# A nanobody against the strand edge of an ArsR-type domain

The binder covers an exposed β-strand and the neighbouring loops of an HTH arsR-type domain-containing protein from Bacillaceae. This surface offers backbone groups for pairing, hydrophobic side chains and several positive charges. All structures and binding effects here are computed predictions, and none has been measured.

Target: MVNLYKLLADPTRKKILSLTAKREYTQKELVSSFDMSQPGIKKHIDMLIDEKLLLIRREGKYNYYRLNQSLFEKEAIQAKKEINHILKSKLDRLNDFLEEE

Starting nanobody: QVQLVESGGGSVQAGGSLRLSCAASGNILSFATMGWFRQAPGKEREGVAALTTPYGSTYYADSVKGRFTVSLDNAKNTVYLQMNSLKPEDTALYYCAAGLLYDAGRPLPPDEYDYWGQGTQVTVSA

Modelled complex:
Amino acid sequence: MVNLYKLLADPTRKKILSLTAKREYTQKELVSSFDMSQPGIKKHIDMLIDEKLLLIRREGKYNYYRLNQSLFEKEAIQAKKEINHILKSKLDRLNDFLEEE
Amino acid sequence: QVQLVESGGGSVQAGGSLRLSCAASGNILSFATMGWFRQAPGKEREGVAALTTPYGSTYYADSVKGRFTVSLDNAKNTVYLQMNSLKPEDTALYYCAAGLLYDAGRPLPPDEYDYWGQGTQVTVSA
């Protein structure tokens, strides 16, 4: 299962996700979007690939990366549900307290 | 966890038709490609058909061109393989596969697909 919290904790990965949500990018284009070395960007791309958040179109010697939008949306909904569950738990305890009157 | 479940296999006489289904537990638009493979006893697994998502470009092995059609139903989260004019040499265990990579220059080999179903048997009698 994708750990969206870990992936979004890093600003570089957040920007890669944001860029690839708009269109396909090559690794060279992604590198040029950051003040960072090509091996540094490659590491972040590989982490996103390992979590299946990038889809890849290979054409000749180039890979074109795009956001796995369906998976990202699914994981974002799941993360929102987890946060809401935590908040509901606190509200339920408050409601229980108020009902003891 | 992605699960792929094939169905629609069975026995048929030569010249007959079958439609295989591959139901995915997740959204199939989360993959770059969906493929059908087959493996006959004693042979290597071979690619039969594939399609890209979301654009729907298709590939067919030469041995099945004109007879087989791969298609996608986004609403049912299902990929189909329509098999017409079946021949005894089409007899095999048929597998559905899904991948996060699409290669515009060649069909992907089995080891470049990320998820596999357990297969459905197709038997074509003379």

Numbering is sequential along each chain, without an antibody scheme. At the start, CDR3 residues Leu100, Tyr102 and Ala104 pair backbone to backbone with the target's Ile56 and Arg58, while Asp103 and Glu112 form salt bridges with Arg58. CDR1 reaches target Asn68 and Ser70, and CDR2 meets target Arg66. Each design is compared with the parent, the best design so far.

## 1. L29A, F31Y, D103E

The modelled interaction gets weaker, and no reliable pose emerges. In the parent, CDR1's Leu29 and Phe31 only graze the target, whereas Asp103 packs and pairs with target Arg58. Glutamate keeps the charge, but its extra length may misplace it.

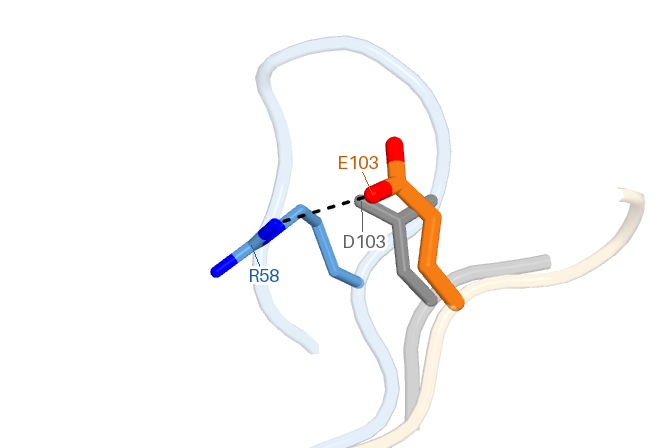
D103E beside target Arg58, with the old side chain gray, the new one orange and the target blue. Here and below, any dashes link polar atoms that lie close in one sampled model; the text follows the consensus of the predictions, so the two can differ.

## 2. L100G, L101V, E112V

This design is predicted to bind more weakly, and its placement is uncertain. The parent's Leu100 rests on target Lys52 and Leu55, and Leu101 on Ile56 and Arg58. Smaller residues presumably give up packing, while Val112 cannot form a salt bridge.

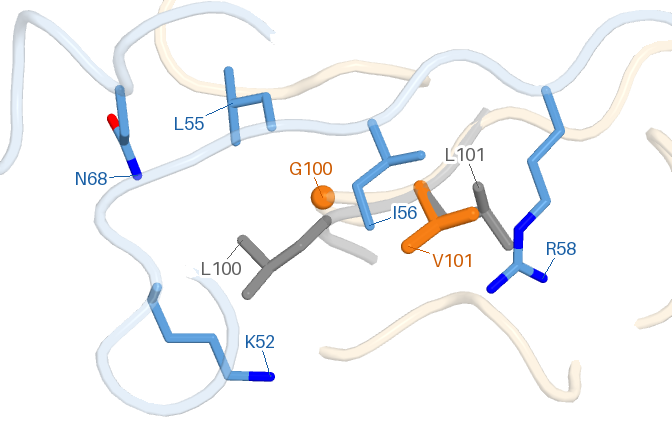
L100G and L101V with target Lys52, Leu55, Ile56 and Arg58.

## 3. F31K, D103Y, Y115R

Predicted binding is much weaker, with no dependable pose. Tyrosine removes Asp103's charge, while Lys31 and Arg115 add positive charges near target Leu55 and Lys52, respectively. That plausibly suits this basic surface poorly.

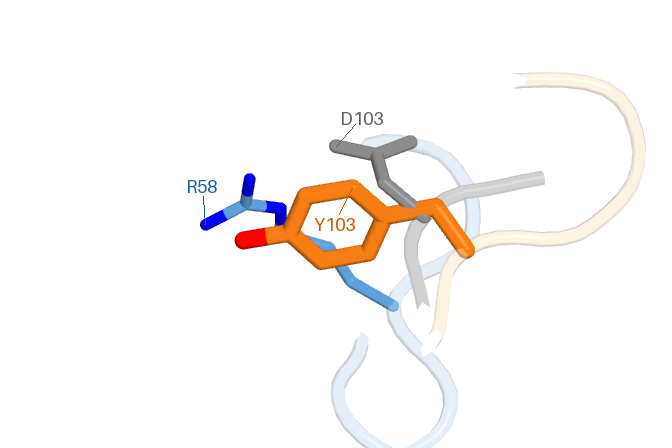
D103Y laid onto the parent's pose, beside target Arg58.

## 4. L29A, A32G, D103E

The modelled interaction gets far weaker, and the binder finds no clear position. This is design 1 with A32G instead of F31Y. Ala32 lightly touches target Leu55, Ile56 and Arg66; glycine there may loosen CDR1.

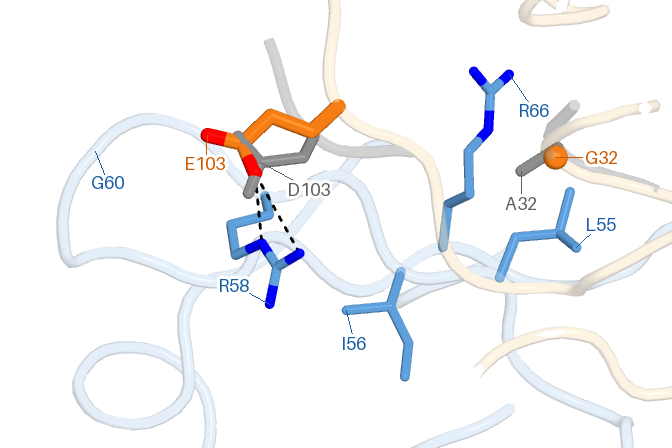
D103E and A32G with target Leu55, Ile56, Arg58 and Arg66.

## 5. L29D, F31M, Y115V

Much weaker binding is predicted, without a trustworthy pose. The original side chains only brush the target, Leu29 and Phe31 at Leu55 and Tyr115 at Lys52, so contacts do not explain the loss. The aromatic rings might support the binder's own loops.

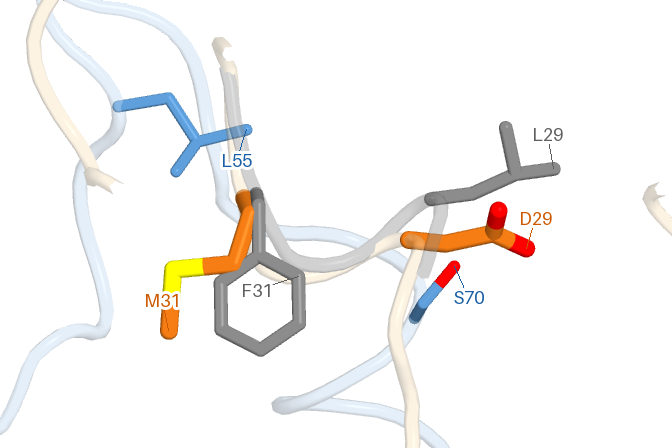
L29D and F31M laid onto the parent's pose, near target Leu55 and Ser70.

## 6. L29H, S30H, L101V

Predicted binding weakens sharply, leaving the pose unresolved. The parent's Ser30 hydrogen-bonds through its backbone to target Asn68, and neighbouring histidines could disturb that geometry. Val101 also has less reach toward target Ile56 and Arg58.

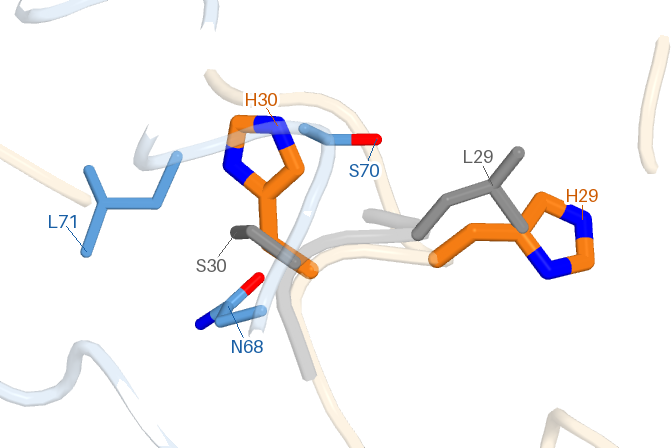
S30H and L29H near target Asn68, Ser70 and Leu71.

## 7. L29D, L100Y, G105D

This design is predicted to bind more tightly and becomes the parent. Tyr100 keeps leucine's packing on target Lys52 and Leu55 and its backbone bond to Ile56. Asp105 hydrogen-bonds to the backbone of target Gly60, where glycine had no steady contact. Asp29 stays peripheral.

In CDR2, Pro54 now packs on target Arg66 and Tyr55 hydrogen-bonds to target Glu24, while CDR1's Asn27 loses its packing on Ser70. The added bonds and negative charge may help, but no mutation can be credited alone.

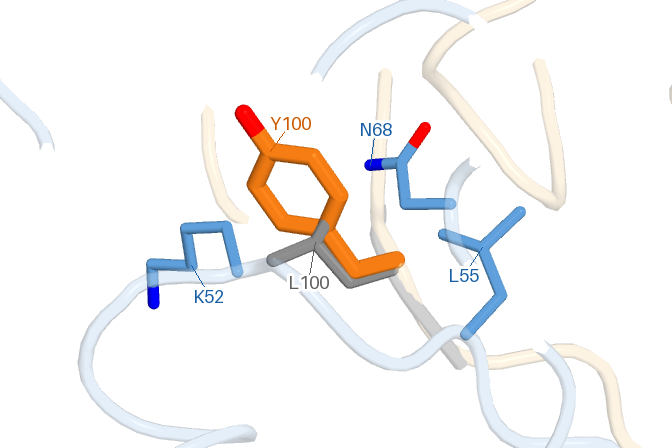
L100Y with target Lys52, Leu55 and Asn68.

## 8. Y100W, Y102V, A104V

The modelled interaction becomes much weaker, with no convincing pose. All these positions pair with the target strand. Tryptophan may be too bulky beside target Lys52 and Leu55, and Val102 may cover Arg57 less well than tyrosine.

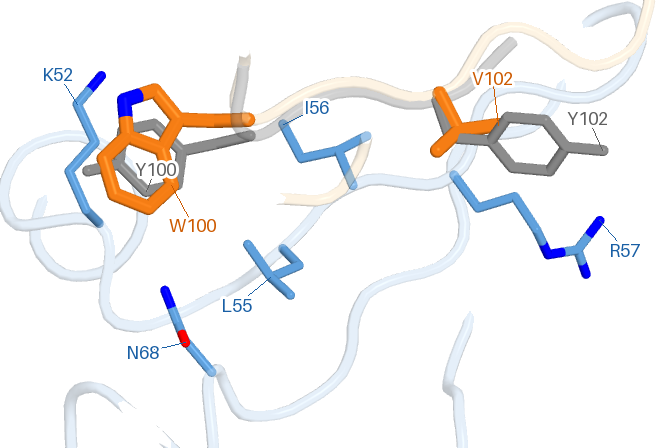
Y100W and Y102V with target Lys52, Leu55, Ile56 and Arg57.

## 9. F31E, Y100F, D105P

Binding is predicted to be far weaker, and the pose is unreliable. Proline cannot reproduce Asp105's side-chain hydrogen bonding and constrains the loop near target Gly60. Phe100 drops a hydroxyl, and Glu31 brings charge near hydrophobic target Leu55. Any could contribute.

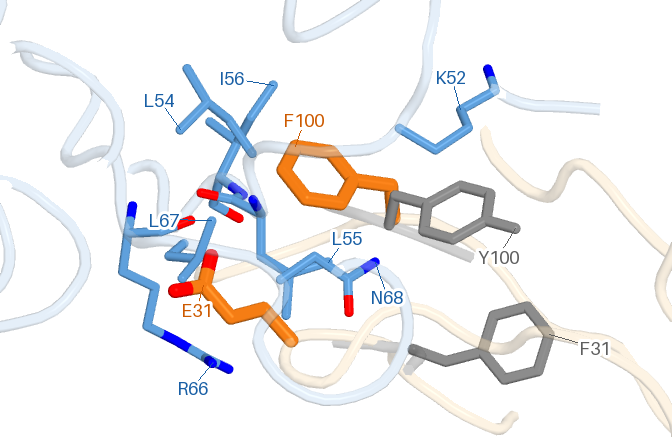
Y100F and F31E laid onto the parent's pose, with target Lys52, Leu55 and Ile56.

## 10. S30P, Y100H, Y102R

A large weakening is predicted, with no settled arrangement. Arg102 would face target Arg57, probably replacing ring packing with repulsion. His100 offers less hydrophobic surface, and Pro30 may disrupt the backbone bond to target Asn68.

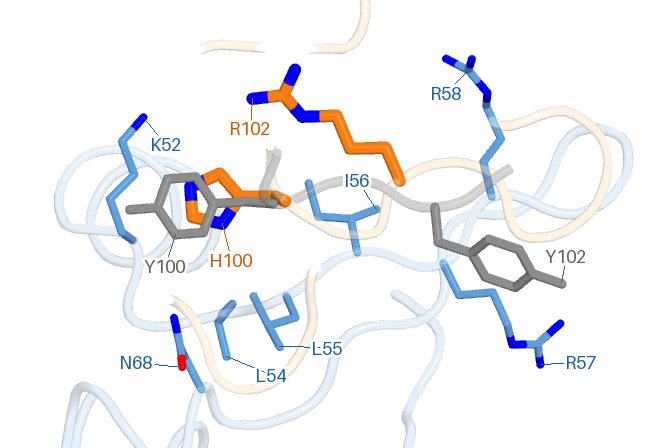
Y102R and Y100H laid onto the parent's pose, with target Lys52, Leu55 and Arg57.

## 11. Y102F, A104V, D114N

The modelled interaction is about as strong as before, and the parent stays. Phe102 preserves the backbone pairing and the packing on target Arg57, so the hydroxyl looks dispensable. Val104 adds packing on Arg57, but Asn114 gives up Asp114's salt bridge with target Lys52, and Pro54 leaves Arg66. Gains and losses may cancel. Valine's fit here suggests that A104V alone does not explain design 8.

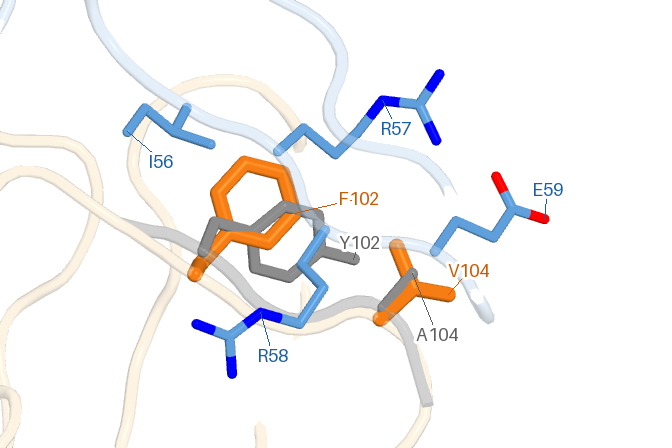
Y102F and A104V along target Ile56, Arg57, Arg58 and Glu59.

## 12. S30D, D103E, D105E

This combination is predicted to bind far more weakly and cannot be placed with confidence. Lengthening both aspartates may misalign their contacts with target Arg58 and Gly60, while Asp30 adds charge beside Asn68. Negative charge alone seems insufficient.

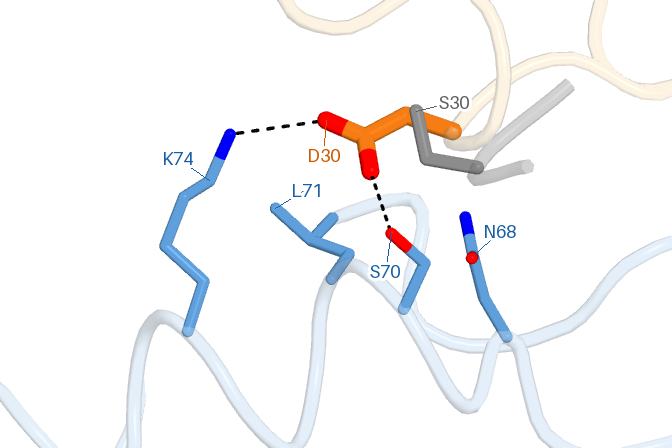
S30D near target Asn68, Ser70, Leu71 and Lys74.

## 13. T52S, P54L, Y102L

The modelled interaction gets much stronger, making this the new parent. The binder's Leu54 packs on target Arg66, as proline did. Leu102 retains the backbone bonds to target Ile56 and Arg58 and the packing on Arg57. Ser52, like threonine, makes no steady contact.

These unchanged partners do not explain the gain. Leucines may fit the arginines' hydrocarbon stems better, or losing proline may relax CDR2.

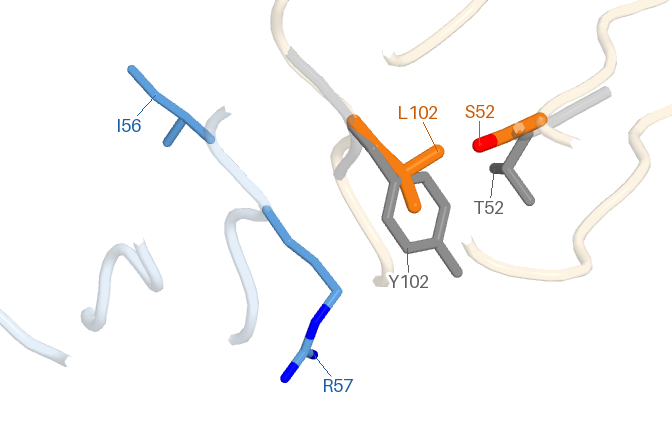
Y102L and T52S with target Ile56 and Arg57.

## 14. D29E, L102H, D103Y

Predicted binding becomes far weaker. His102 keeps leucine's contacts and Glu29 remains marginal, but Tyr103 packs on target Arg58 without a salt bridge. Asp105 loses target Gly60, and the binder's Leu54 shifts from Arg66 to target Leu55.

Tyr55 gains a hydrogen bond to target Arg57, and Arg106 is no longer close to the like-charged Arg58, yet these apparently do not compensate. The lost salt bridge is a likely contributor.

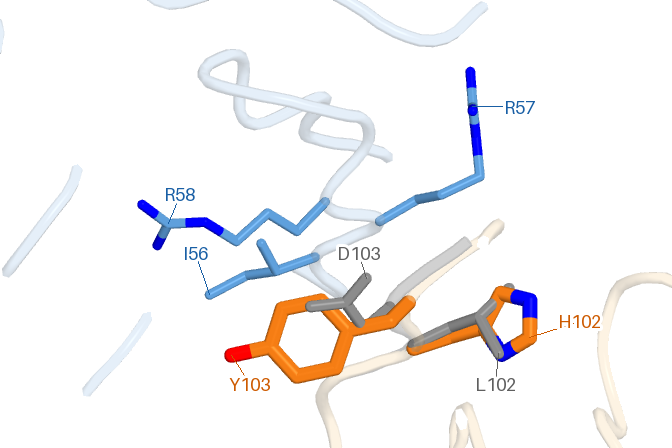
L102H and D103Y with target Ile56, Arg57 and Arg58.

## 15. F31H, L54V, R106Y

The prediction is for much weaker binding, with no credible pose. Val54 may fall short of target Arg66. Tyr106 removes a positive charge near target Arg58, so any relief is apparently outweighed. Phe31 has no steady target contact in the parent, suggesting that any role it has is structural.

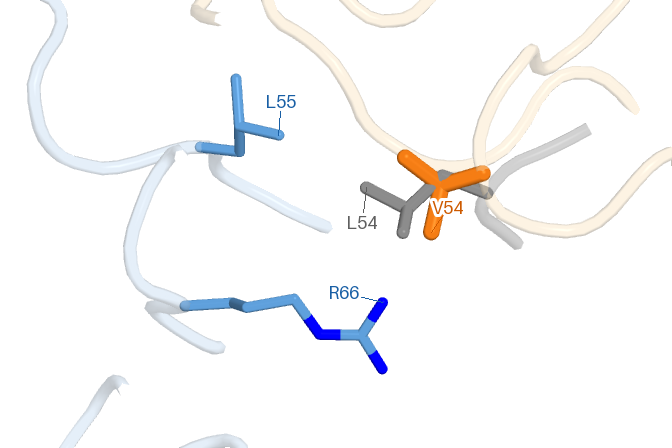
L54V laid onto the parent's pose, near target Leu55 and Arg66.

## 16. L54E, L101F, E112N

The modelled interaction weakens greatly, and the pose is indeterminate. Glu54 could pair with target Arg66 but sacrifices leucine's hydrophobic surface. Phe101 may crowd target Ile56 and Arg58, and Asn112 lacks the charge for a salt bridge.

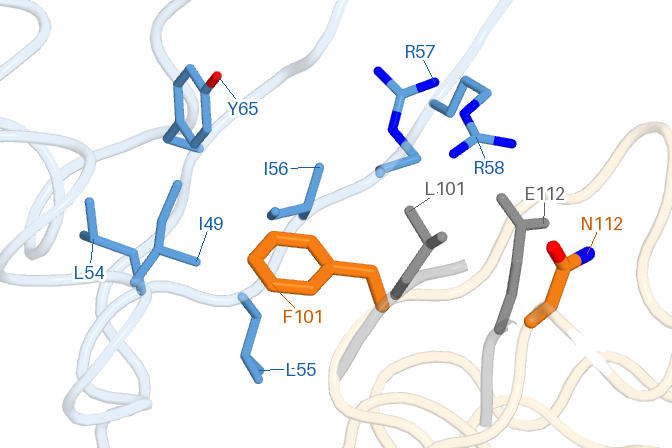
L101F and E112N laid onto the parent's pose, with target Ile56, Arg57 and Arg58.

## What this target wants

Design 13 is the best overall, carrying L29D, T52S, P54L, L100Y, Y102L and G105D. It is predicted to bind much more tightly than the starting nanobody, with moderate confidence in the interface.

Final nanobody: QVQLVESGGGSVQAGGSLRLSCAASGNIDSFATMGWFRQAPGKEREGVAALSTLYGSTYYADSVKGRFTVSLDNAKNTVYLQMNSLKPEDTALYYCAAGYLLDADRPLPPDEYDYWGQGTQVTVSA

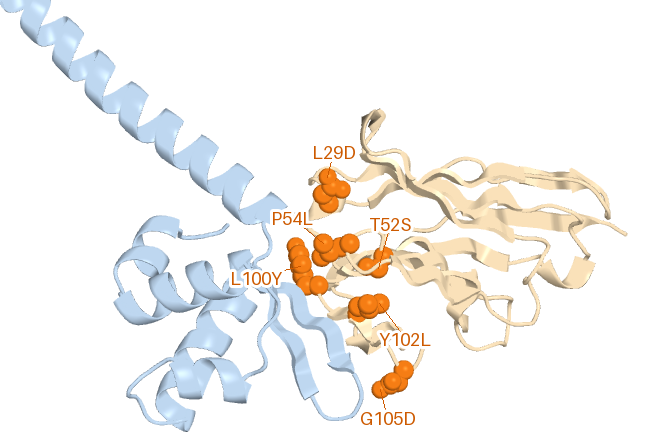
The final complex, with the target pale blue, the binder pale orange and side chains that differ from the start as orange spheres.

The predictions favor a CDR3 whose backbone pairs with target Ile56 and Arg58, supported by hydrophobic packing: Tyr100 on Lys52 and Leu55, Leu101 on Ile56 and Arg58, Leu102 on Arg57, and alanine or perhaps valine at 104 on Glu59. They also favor precisely placed acids: Asp103 and Glu112 for target Arg58, Asp114 for Lys52, and Asp105 for the Gly60 backbone. Around this core, the binder's Leu54 and Tyr55 cover target Arg66 and Arg57, while Asn27 and Ser30 hydrogen-bond to Ser70 and Asn68.

The predictions argue against lengthening or neutralizing Asp103, neutralizing Glu112, resizing Leu101, adding positive charge or replacing Phe31. Every design changes several residues, so these preferences remain inferences from combinations.